# Mutating a nanobody against a DUF3846 domain-containing protein

The target, a DUF3846 domain-containing protein from an Oscillospiraceae bacterium: MSKIRVLIKQPGEKARWEEIENDYKTMQQIVGGYVERIRIFSDLAILCNEEGKLRDLPYNLNVLGVDFVGTVIFVGVGRREFKNCPADVPATFRSLEVEP

The starting nanobody, numbered sequentially like the target: EVQLVESGGGLVQAGESLRLSCAASGSFSEIIKMGWYRQPPGKQREGVAAIRSDGKTEYAESVKGRFAISKANAKNTVYLQMNSLRPEDTAVYYCKVEDLVPDYWGQGTQVTVSS

The predicted pose of the binder on its target:
């Protein structure tokens, strides 16, 4: 398995770049439950906790009109696998502050 | 390439049983969940039952206690045992496999339950 570079955004915190294993188990551990995959662009998805609203996870951010709760992962989308999050994501979304 | 082959549909009378199967073949990255959706005549496709990679099962409220989903060990084959069938269970049943990134769908199999 290879690692991919992603943006991780926790509620109330700036996003951070991280390298993570490119597998479901790792993504599940980060979001804290079963993963929901929300496609934002053809090459970009946001991963979040599928049961986040049911579990009353804290509000995190709004992206293109979609409210996200709990910890999220910004990840690049390939045909059959996720890949590195596009480097321009921090510049694309004004509300997304990233750690230096 | 991925292929889903559904079987077991047909015409039955109310109260009878049917068993659907879905054999998934091809190259998968990491199967997350397998299950069935159905589309009743003139209605939207709806979830029926699913089994996750950790073995947890999920059922629509309308089928709990009547339908049972199971997965064959060492194979990507799932079964739907449908007991106590009702006319409102009449639908095209679609197998779905959720892989890491893409979703795959079967062609559907008709289940018709007459009164």
């Amino acid at each position: 398995m290879s690692k991919i570079r992603v943006l991780i955004k926790q509620p109330g915190e700036k996003a951070r770049w991280e390298e993570i294993e490119n597998d479901y188990k790792t993504m599940q551990q980060i979001v804290g439950g079963y993963v929901e995959r929300i496609r934002i662009f053809s090459d970009l998805a946001i991963l979040c906790n599928e049961e986040g609203k049911l579990r009353d996870l804290p509000y995190n951010l709004n992206v293109l009109g979609v409210d996200f709760v709990g910890t999220v992962i910004f990840v690049g989308v390939g045909r059959r696998e996720f890949k590195n999050c596009p480097a321009d994501v921090p510049a694309t979304f004004r509300s997304l502050e990233v750690e230096p | 390439e991925v292929q889903l082959v559904e079987s077991g549909g047909g015409l039955v009378q109310a109260g009878e049983s049917l068993r659907l199967s879905c054999a998934a073949s091809g190259s998968f990255s990491e199967i997350i969940k397998m299950g069935w959706y159905r589309q009743p005549p003139g209605k939207q496709r709806e979830g029926v039952a699913a089994i996750r990679s950790d073995g947890k099962t999920e059922y629509a409220e309308s089928v709990k206690g009547r339908f049972a989903i199971s997965k064959a060990n060492a194979k990507n084959t799932v079964y739907l045992q449908m007991n106590s069938l009702r006319p409102e269970d009449t639908a095209v049943y679609y197998c779905k496999v959720e892989d890491l990134v893409p979703d795959y769908w079967g062609q559907g199999t008709q289940v018709t339950v007459s009164s």

All structures and effects on binding here were computed, and none has been tested experimentally.

## I32M

Predicted binding after I32M was worse than that of the starting design. The binder's Ile32, in CDR1, had packed against Tyr24 on a target helix. The methionine mutant could not be placed on the target with confidence, so its contacts offered no explanation.

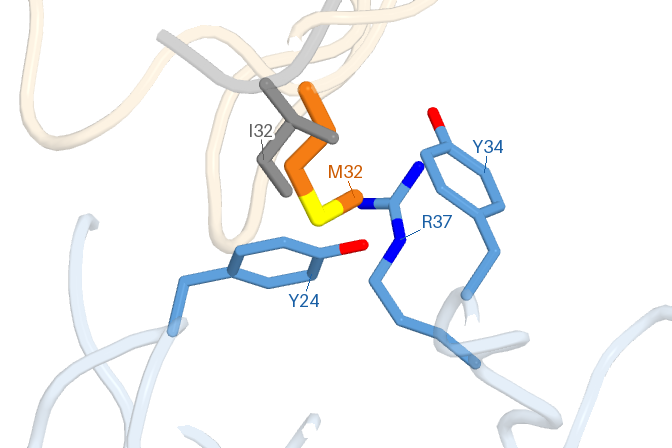
I32M near target Tyr24, Tyr34 and Arg37, with the old side chain in gray, the new one in orange and target residues in blue. Only one of the repeated predictions is pictured each time, with dashes for its possible hydrogen bonds; the text counts only contacts that most of the models share.

## R52H

R52H, placed in the starting design, shifted predicted binding favorably. In CDR2, Arg52 had packed on the target's Tyr34 and formed a salt bridge with its Glu50. Histidine kept only the packing, but the binder's Lys33 now paired with Glu50, and its Ile32 reached target Arg37. The compact ring may have left room for the lysine to take over. This became the best design so far.

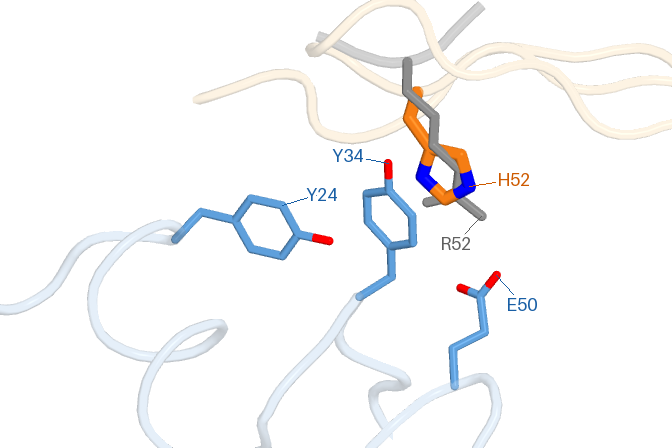
R52H with target Tyr24, Tyr34 and Glu50.

## S27E + F28D

Put simply, S27E + F28D made the binder stick much less tightly in the prediction. In CDR1, Ser27 had hydrogen-bonded to the target's Arg80, which Phe28 only grazed. Acids beside an arginine sound attractive, but the model found no reliable binding arrangement, and neither mutation could be singled out.

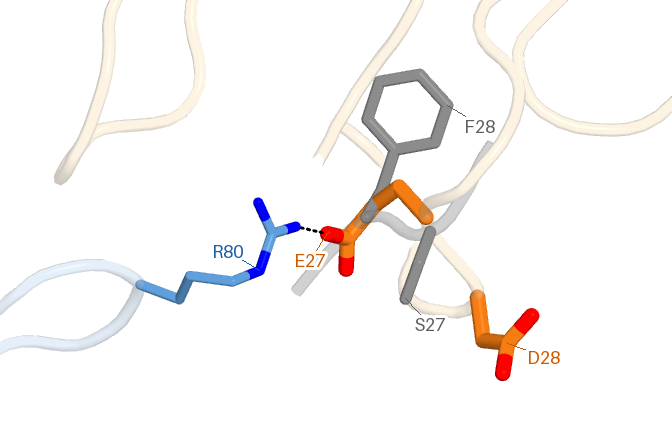
S27E + F28D beside target Arg80.

## D54Y

The predicted affinity of the D54Y mutant came out far behind that of the best design so far. The binder's Asp54, in CDR2, had both hydrogen-bonded to and packed against target Tyr34. The mutant's position on the target was uncertain, though a bulky ring plausibly could not reproduce the short aspartate's fit.

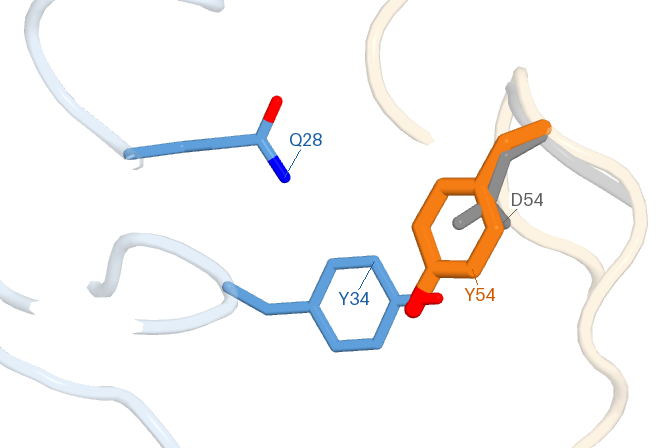
D54Y laid onto the earlier design's pose, with target Gln28 and Tyr34.

## V101P

Grafting V101P onto the best design so far greatly loosened its predicted grip. Val101, in CDR3, had packed on the target's Arg80, Glu81 and Phe82 and made a backbone hydrogen bond to its Arg37. Proline kept all this and added target Val77, but the binder's neighboring Leu100 lost its own backbone bond to Arg37. Proline's rigidity may have distorted the loop.

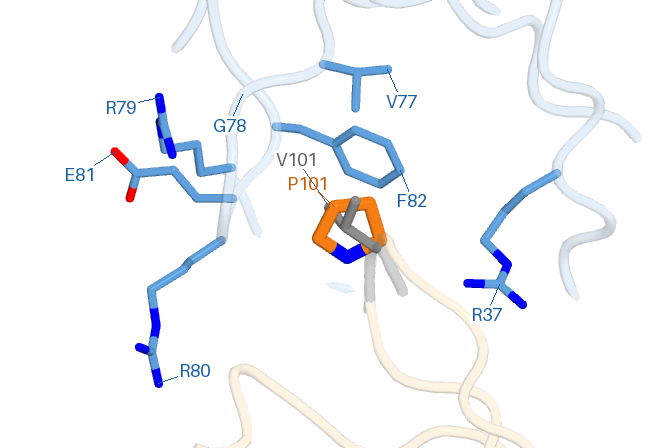
V101P with target Arg37 and the stretch from Val77 to Phe82.

## I32M + E98K

Modeled in complex with the target, the I32M + E98K mutant appeared to be a stronger binder. Met32 packed on target Tyr24, giving up isoleucine's contact with Arg37. In CDR3, Glu98 had formed a salt bridge with Arg37. Lysine instead packed along that arginine, paired with the target's Glu36 and Glu50, and hydrogen-bonded to the backbone of its Val35.

Elsewhere, the binder's Glu30 gained packing on target Asp23, and its Pro102 a backbone bond to Arg37. A positive charge seemed to suit the nearby glutamates, although E98K was never tested alone. Both mutations were carried forward.

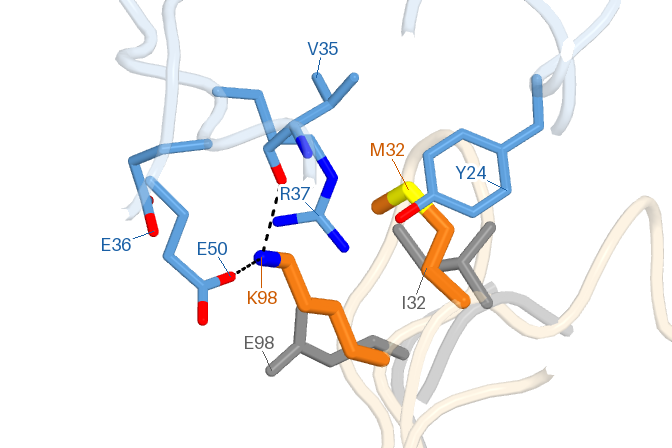
I32M + E98K among target Tyr24, Val35, Glu36, Arg37 and Glu50.

## K56Q + L100F

Predicted binding after K56Q + L100F was on par with that of the best design so far. In CDR2, Gln56 traded lysine's packing on target Tyr34 and salt bridge with Glu51 for a hydrogen bond to Tyr34. In CDR3, Phe100 kept leucine's contacts and spread onto the target's Asn22, Asp23 and Met27, while the binder's Pro102 lost its bond to Arg37. Gains and losses may have canceled, and neither mutation was kept.

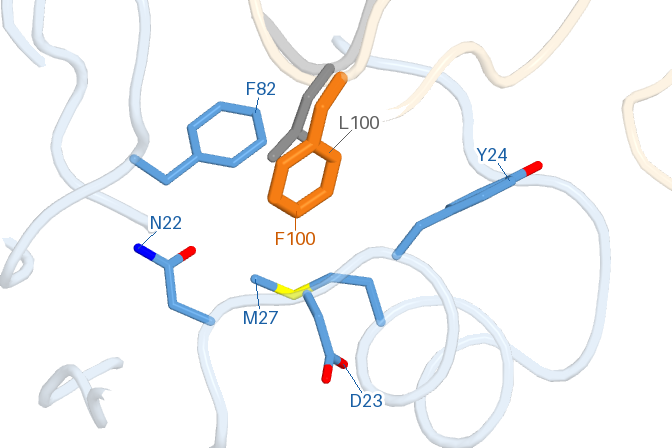
L100F with target Asn22, Asp23, Tyr24, Met27 and Phe82.

## K56V

K56V left predicted binding about where it was. Valine gave up the salt bridge to target Glu51 and only brushed Tyr34, which suggested that the lysine's contacts contributed little. Exposed salt bridges often bring small returns, since water satisfies both charges well. The binder retained Lys56.

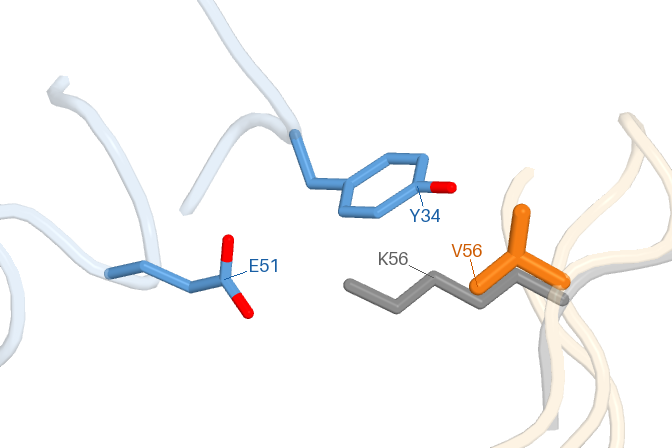
K56V near target Tyr34 and Glu51.

## E30T

With E30T, the binder was expected to stick about as tightly as before. Its Glu30, in CDR1, had packed on target Asp23 and Tyr24 and hydrogen-bonded to the Tyr24 backbone. The shorter threonine kept only the packing on Tyr24, which was apparently enough. With no clear gain, Glu30 stayed.

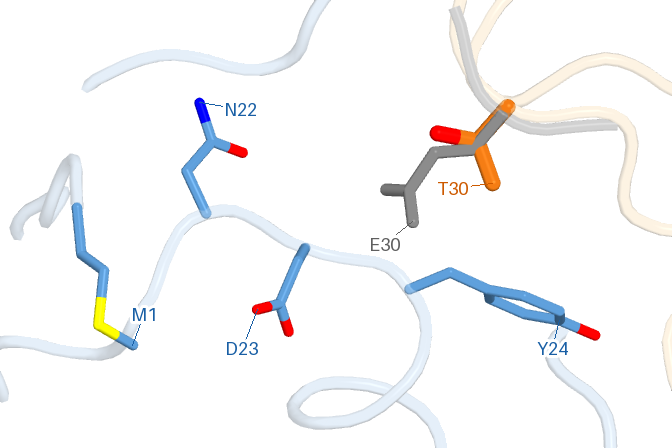
E30T near target Met1, Asn22, Asp23 and Tyr24.

## D54Y, with Met32 and Lys98 in place

Set against the updated best design, D54Y came out far behind in predicted affinity. This time the model showed the new tyrosine packing on target Tyr24 and Gln28, abandoning the aspartate's hold on Tyr34. The binder's Lys98 sat close to the like-charged Arg37, while its Glu30 and Pro102 lost their contacts with Asp23 and Arg37, respectively. The large ring seemed to unsettle the wider interface.

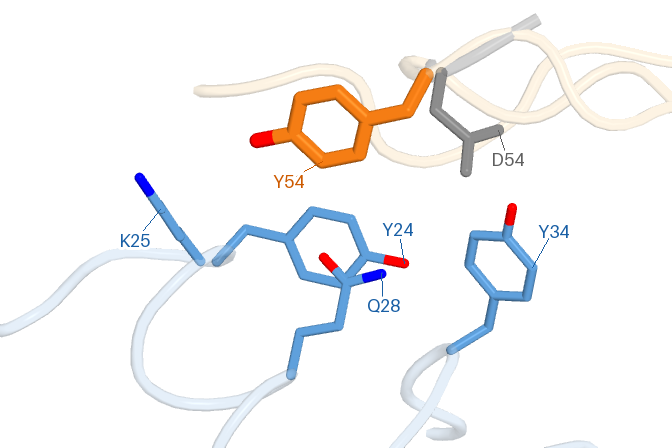
D54Y with target Tyr24, Lys25, Gln28 and Tyr34.

## V101Y

Introducing V101Y loosened the binder's predicted grip. Tyrosine hydrogen-bonded to target Arg39 and reached Val77 and Arg79, but gave up valine's backbone bond to Arg37 and its packing on Glu81. The binder's Leu100 gained packing on target Asp23 and Met27, while its Ser29 and Pro102 lost hydrogen bonds to Arg80 and Arg37. As with proline, new packing apparently could not make up for disturbed backbone bonding.

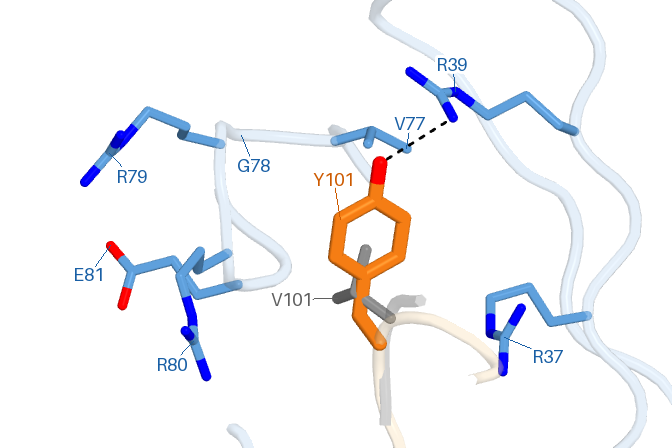
V101Y with target Arg37, Arg39 and the stretch from Val77 to Glu81.

## H52L

The H52L mutant looked like a much weaker binder in the model. Leucine packed on target Tyr34 just as histidine had, so the contacts did not explain the drop. A flat, polar ring may simply suit the space beside Tyr34 and Glu50 better than a branched hydrocarbon.

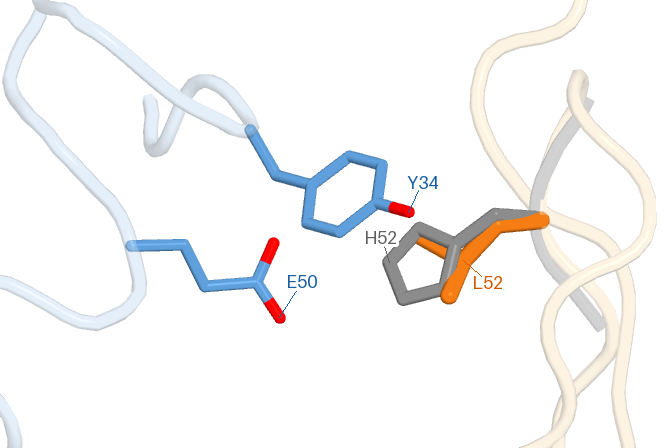
H52L beside target Tyr34 and Glu50.

## F28Q + V101F

Computed binding after F28Q + V101F was far worse than that of the best design so far. The binder's Phe28 had made only slight contact with target Arg80, whereas its Val101 had engaged Arg37 and the Arg80 loop. No trustworthy complex emerged. Another ring at position 101 recalled V101Y, but the change at 28 could also have been responsible.

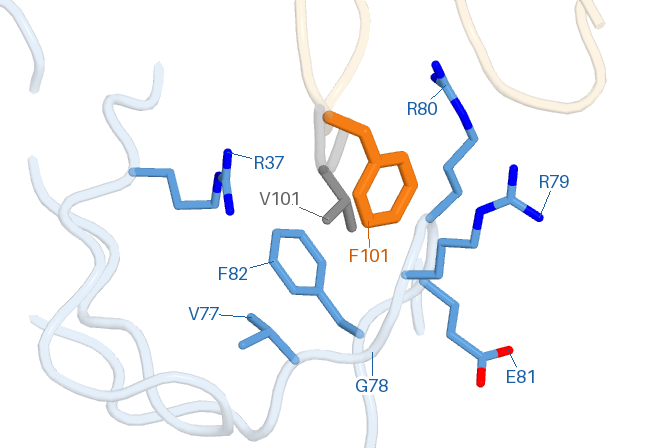
V101F with target Arg37 and the stretch from Val77 to Phe82.

## M32R

M32R shifted predicted binding sharply for the worse. Arginine still packed on target Tyr24 and added a hydrogen bond to the Val35 backbone, but it brought a positive charge close to Arg37. The binder's Lys98 lost its links to Val35 and Glu50, and its Glu30 lost Asp23. The newcomer probably competed with Lys98 in an already positive spot.

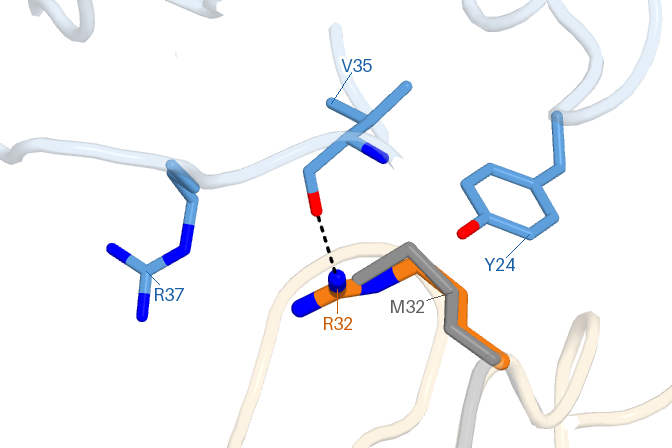
M32R with target Tyr24, Val35 and Arg37.

## K33Q + D54S

In the prediction, K33Q + D54S made the binder stick far less tightly. Gln33, in CDR1, lost lysine's salt bridge to target Glu50 and found no stable partner. Ser54 kept a hydrogen bond to Tyr34 but no longer packed on it. The binder's Lys98 also parted from Glu36, and its Pro102 from Arg37. Either mutation, or both, could have caused the decline.

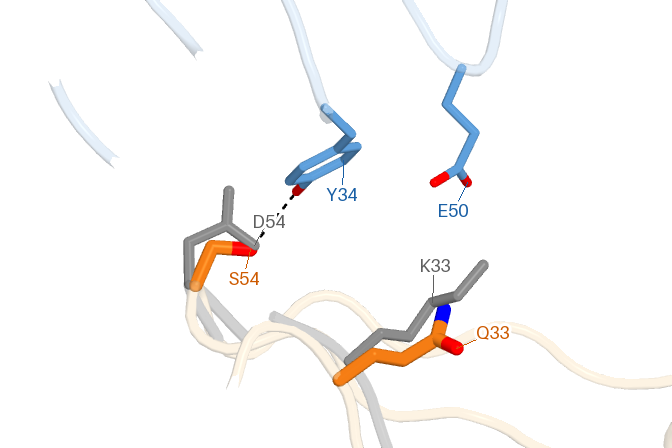
K33Q + D54S near target Tyr34 and Glu50.

## P102I

The predicted affinity of the P102I mutant came out ahead. In CDR3, Pro102 had made a backbone hydrogen bond to target Arg37, whereas isoleucine only skimmed Arg37 and Arg79. The binder's Ser29 also lost its bond to the Arg80 backbone. These contacts did not account for the gain, though removing proline's constraint may have let the loop settle better. This became the best design so far.

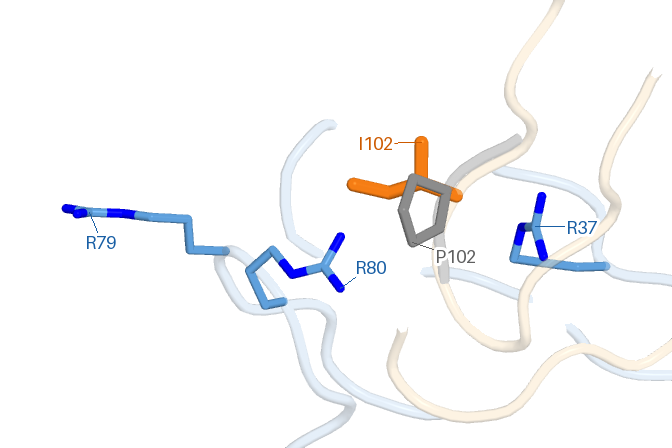
P102I near target Arg37, Arg79 and Arg80.

## H52Y

Grafting H52Y onto that design weakened its predicted hold. Tyrosine kept histidine's packing on target Tyr34, and it also packed against and hydrogen-bonded to Glu50. The extra contacts gave no obvious reason for a loss. Together with the arginine and leucine results, this suggested that position 52 preferred a side chain both compact and polar.

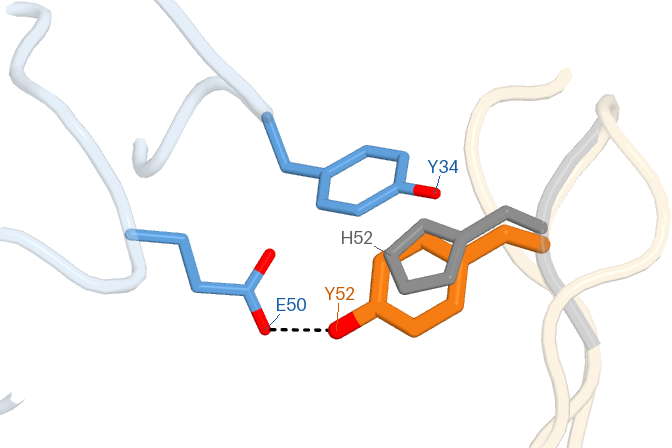
H52Y beside target Tyr34 and Glu50.

## F28L + L100I

The modeled F28L + L100I mutant seemed a weaker binder than the best design so far. Binder position 28 had no lasting target contact before or after. Ile100, like leucine, packed on target Tyr24, Met27 and Phe82 and bonded to Arg37 through its backbone. The unchanged contacts left the loss unexplained, and it could not be assigned to either mutation.

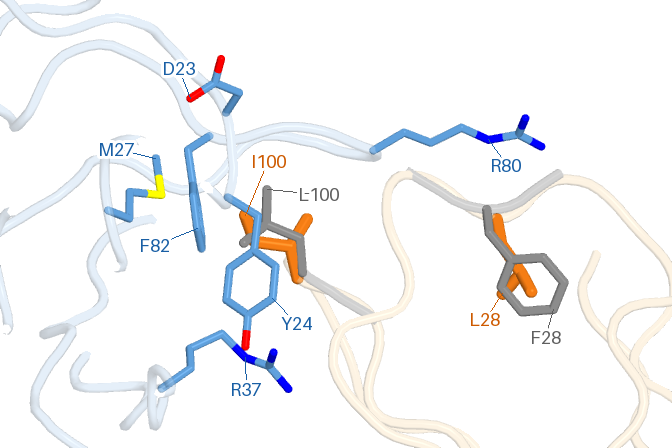
F28L + L100I with target Asp23, Tyr24, Met27, Arg37, Arg80 and Phe82.

## M32I

Predicted binding after M32I, which restored the original residue, was worse than that of the best design so far. Both side chains packed on target Tyr24, but with isoleucine the binder's Glu30 lost its contact with Asp23. Methionine was therefore favored here despite faring worse in the starting design, so its value apparently depended on the surrounding mutations.

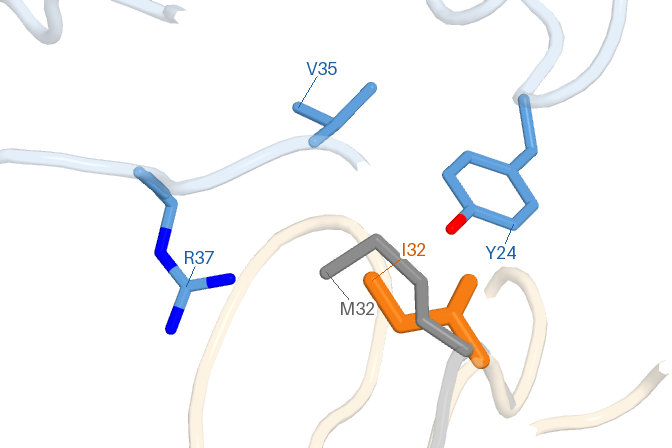
M32I with target Tyr24, Val35 and Arg37.

## What this target wants from a binder

The best design overall carried I32M + R52H + E98K + P102I. It was predicted to bind far better than the starting nanobody, with a confidently modeled interface.

Its sequence: EVQLVESGGGLVQAGESLRLSCAASGSFSEIMKMGWYRQPPGKQREGVAAIHSDGKTEYAESVKGRFAISKANAKNTVYLQMNSLRPEDTAVYYCKVKDLVIDYWGQGTQVTVSS

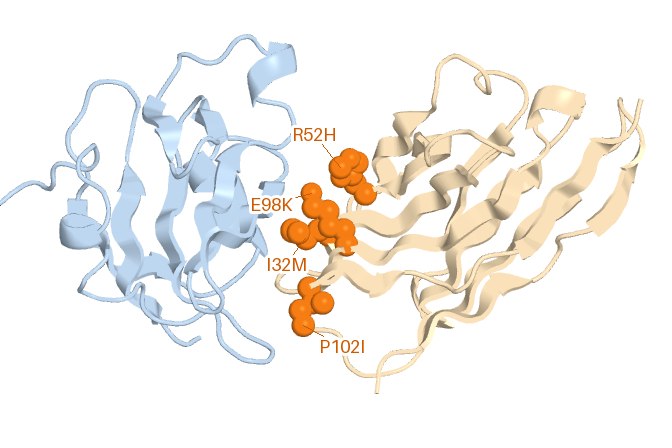
The whole final complex, with the target in pale blue, the binder in pale orange and the side chains that differ from the start as orange spheres.

The predictions favored a CDR3 whose backbone at positions 99 to 101 hydrogen-bonded to target Arg37, backed by a salt bridge from the binder's Asp103. Hydrophobic side chains completed the fit: Leu100 against the target's Tyr24, Met27 and Phe82, and a small Val101 against its Arg80 loop. Isoleucine was preferred to proline at 102.

Around target Tyr34, the models favored compact, polar residues, the binder's His52 and Asp54. The best design met target Glu50 with Lys33 and Lys98, the latter also reaching Glu36, though neither lysine was tested alone. In that setting, a flexible, uncharged Met32 suited target Tyr24, while the binder's Ser27 bonded to Arg80. Binder positions 30 and 56 tolerated the substitutions tried.

The predictions argued against arginine at binder position 32, arginine, leucine or tyrosine at 52, tyrosine at 54, and proline or an aromatic ring at 101. Replacing Phe28 also called for caution, since every mutant that did so fared worse, albeit always alongside another mutation.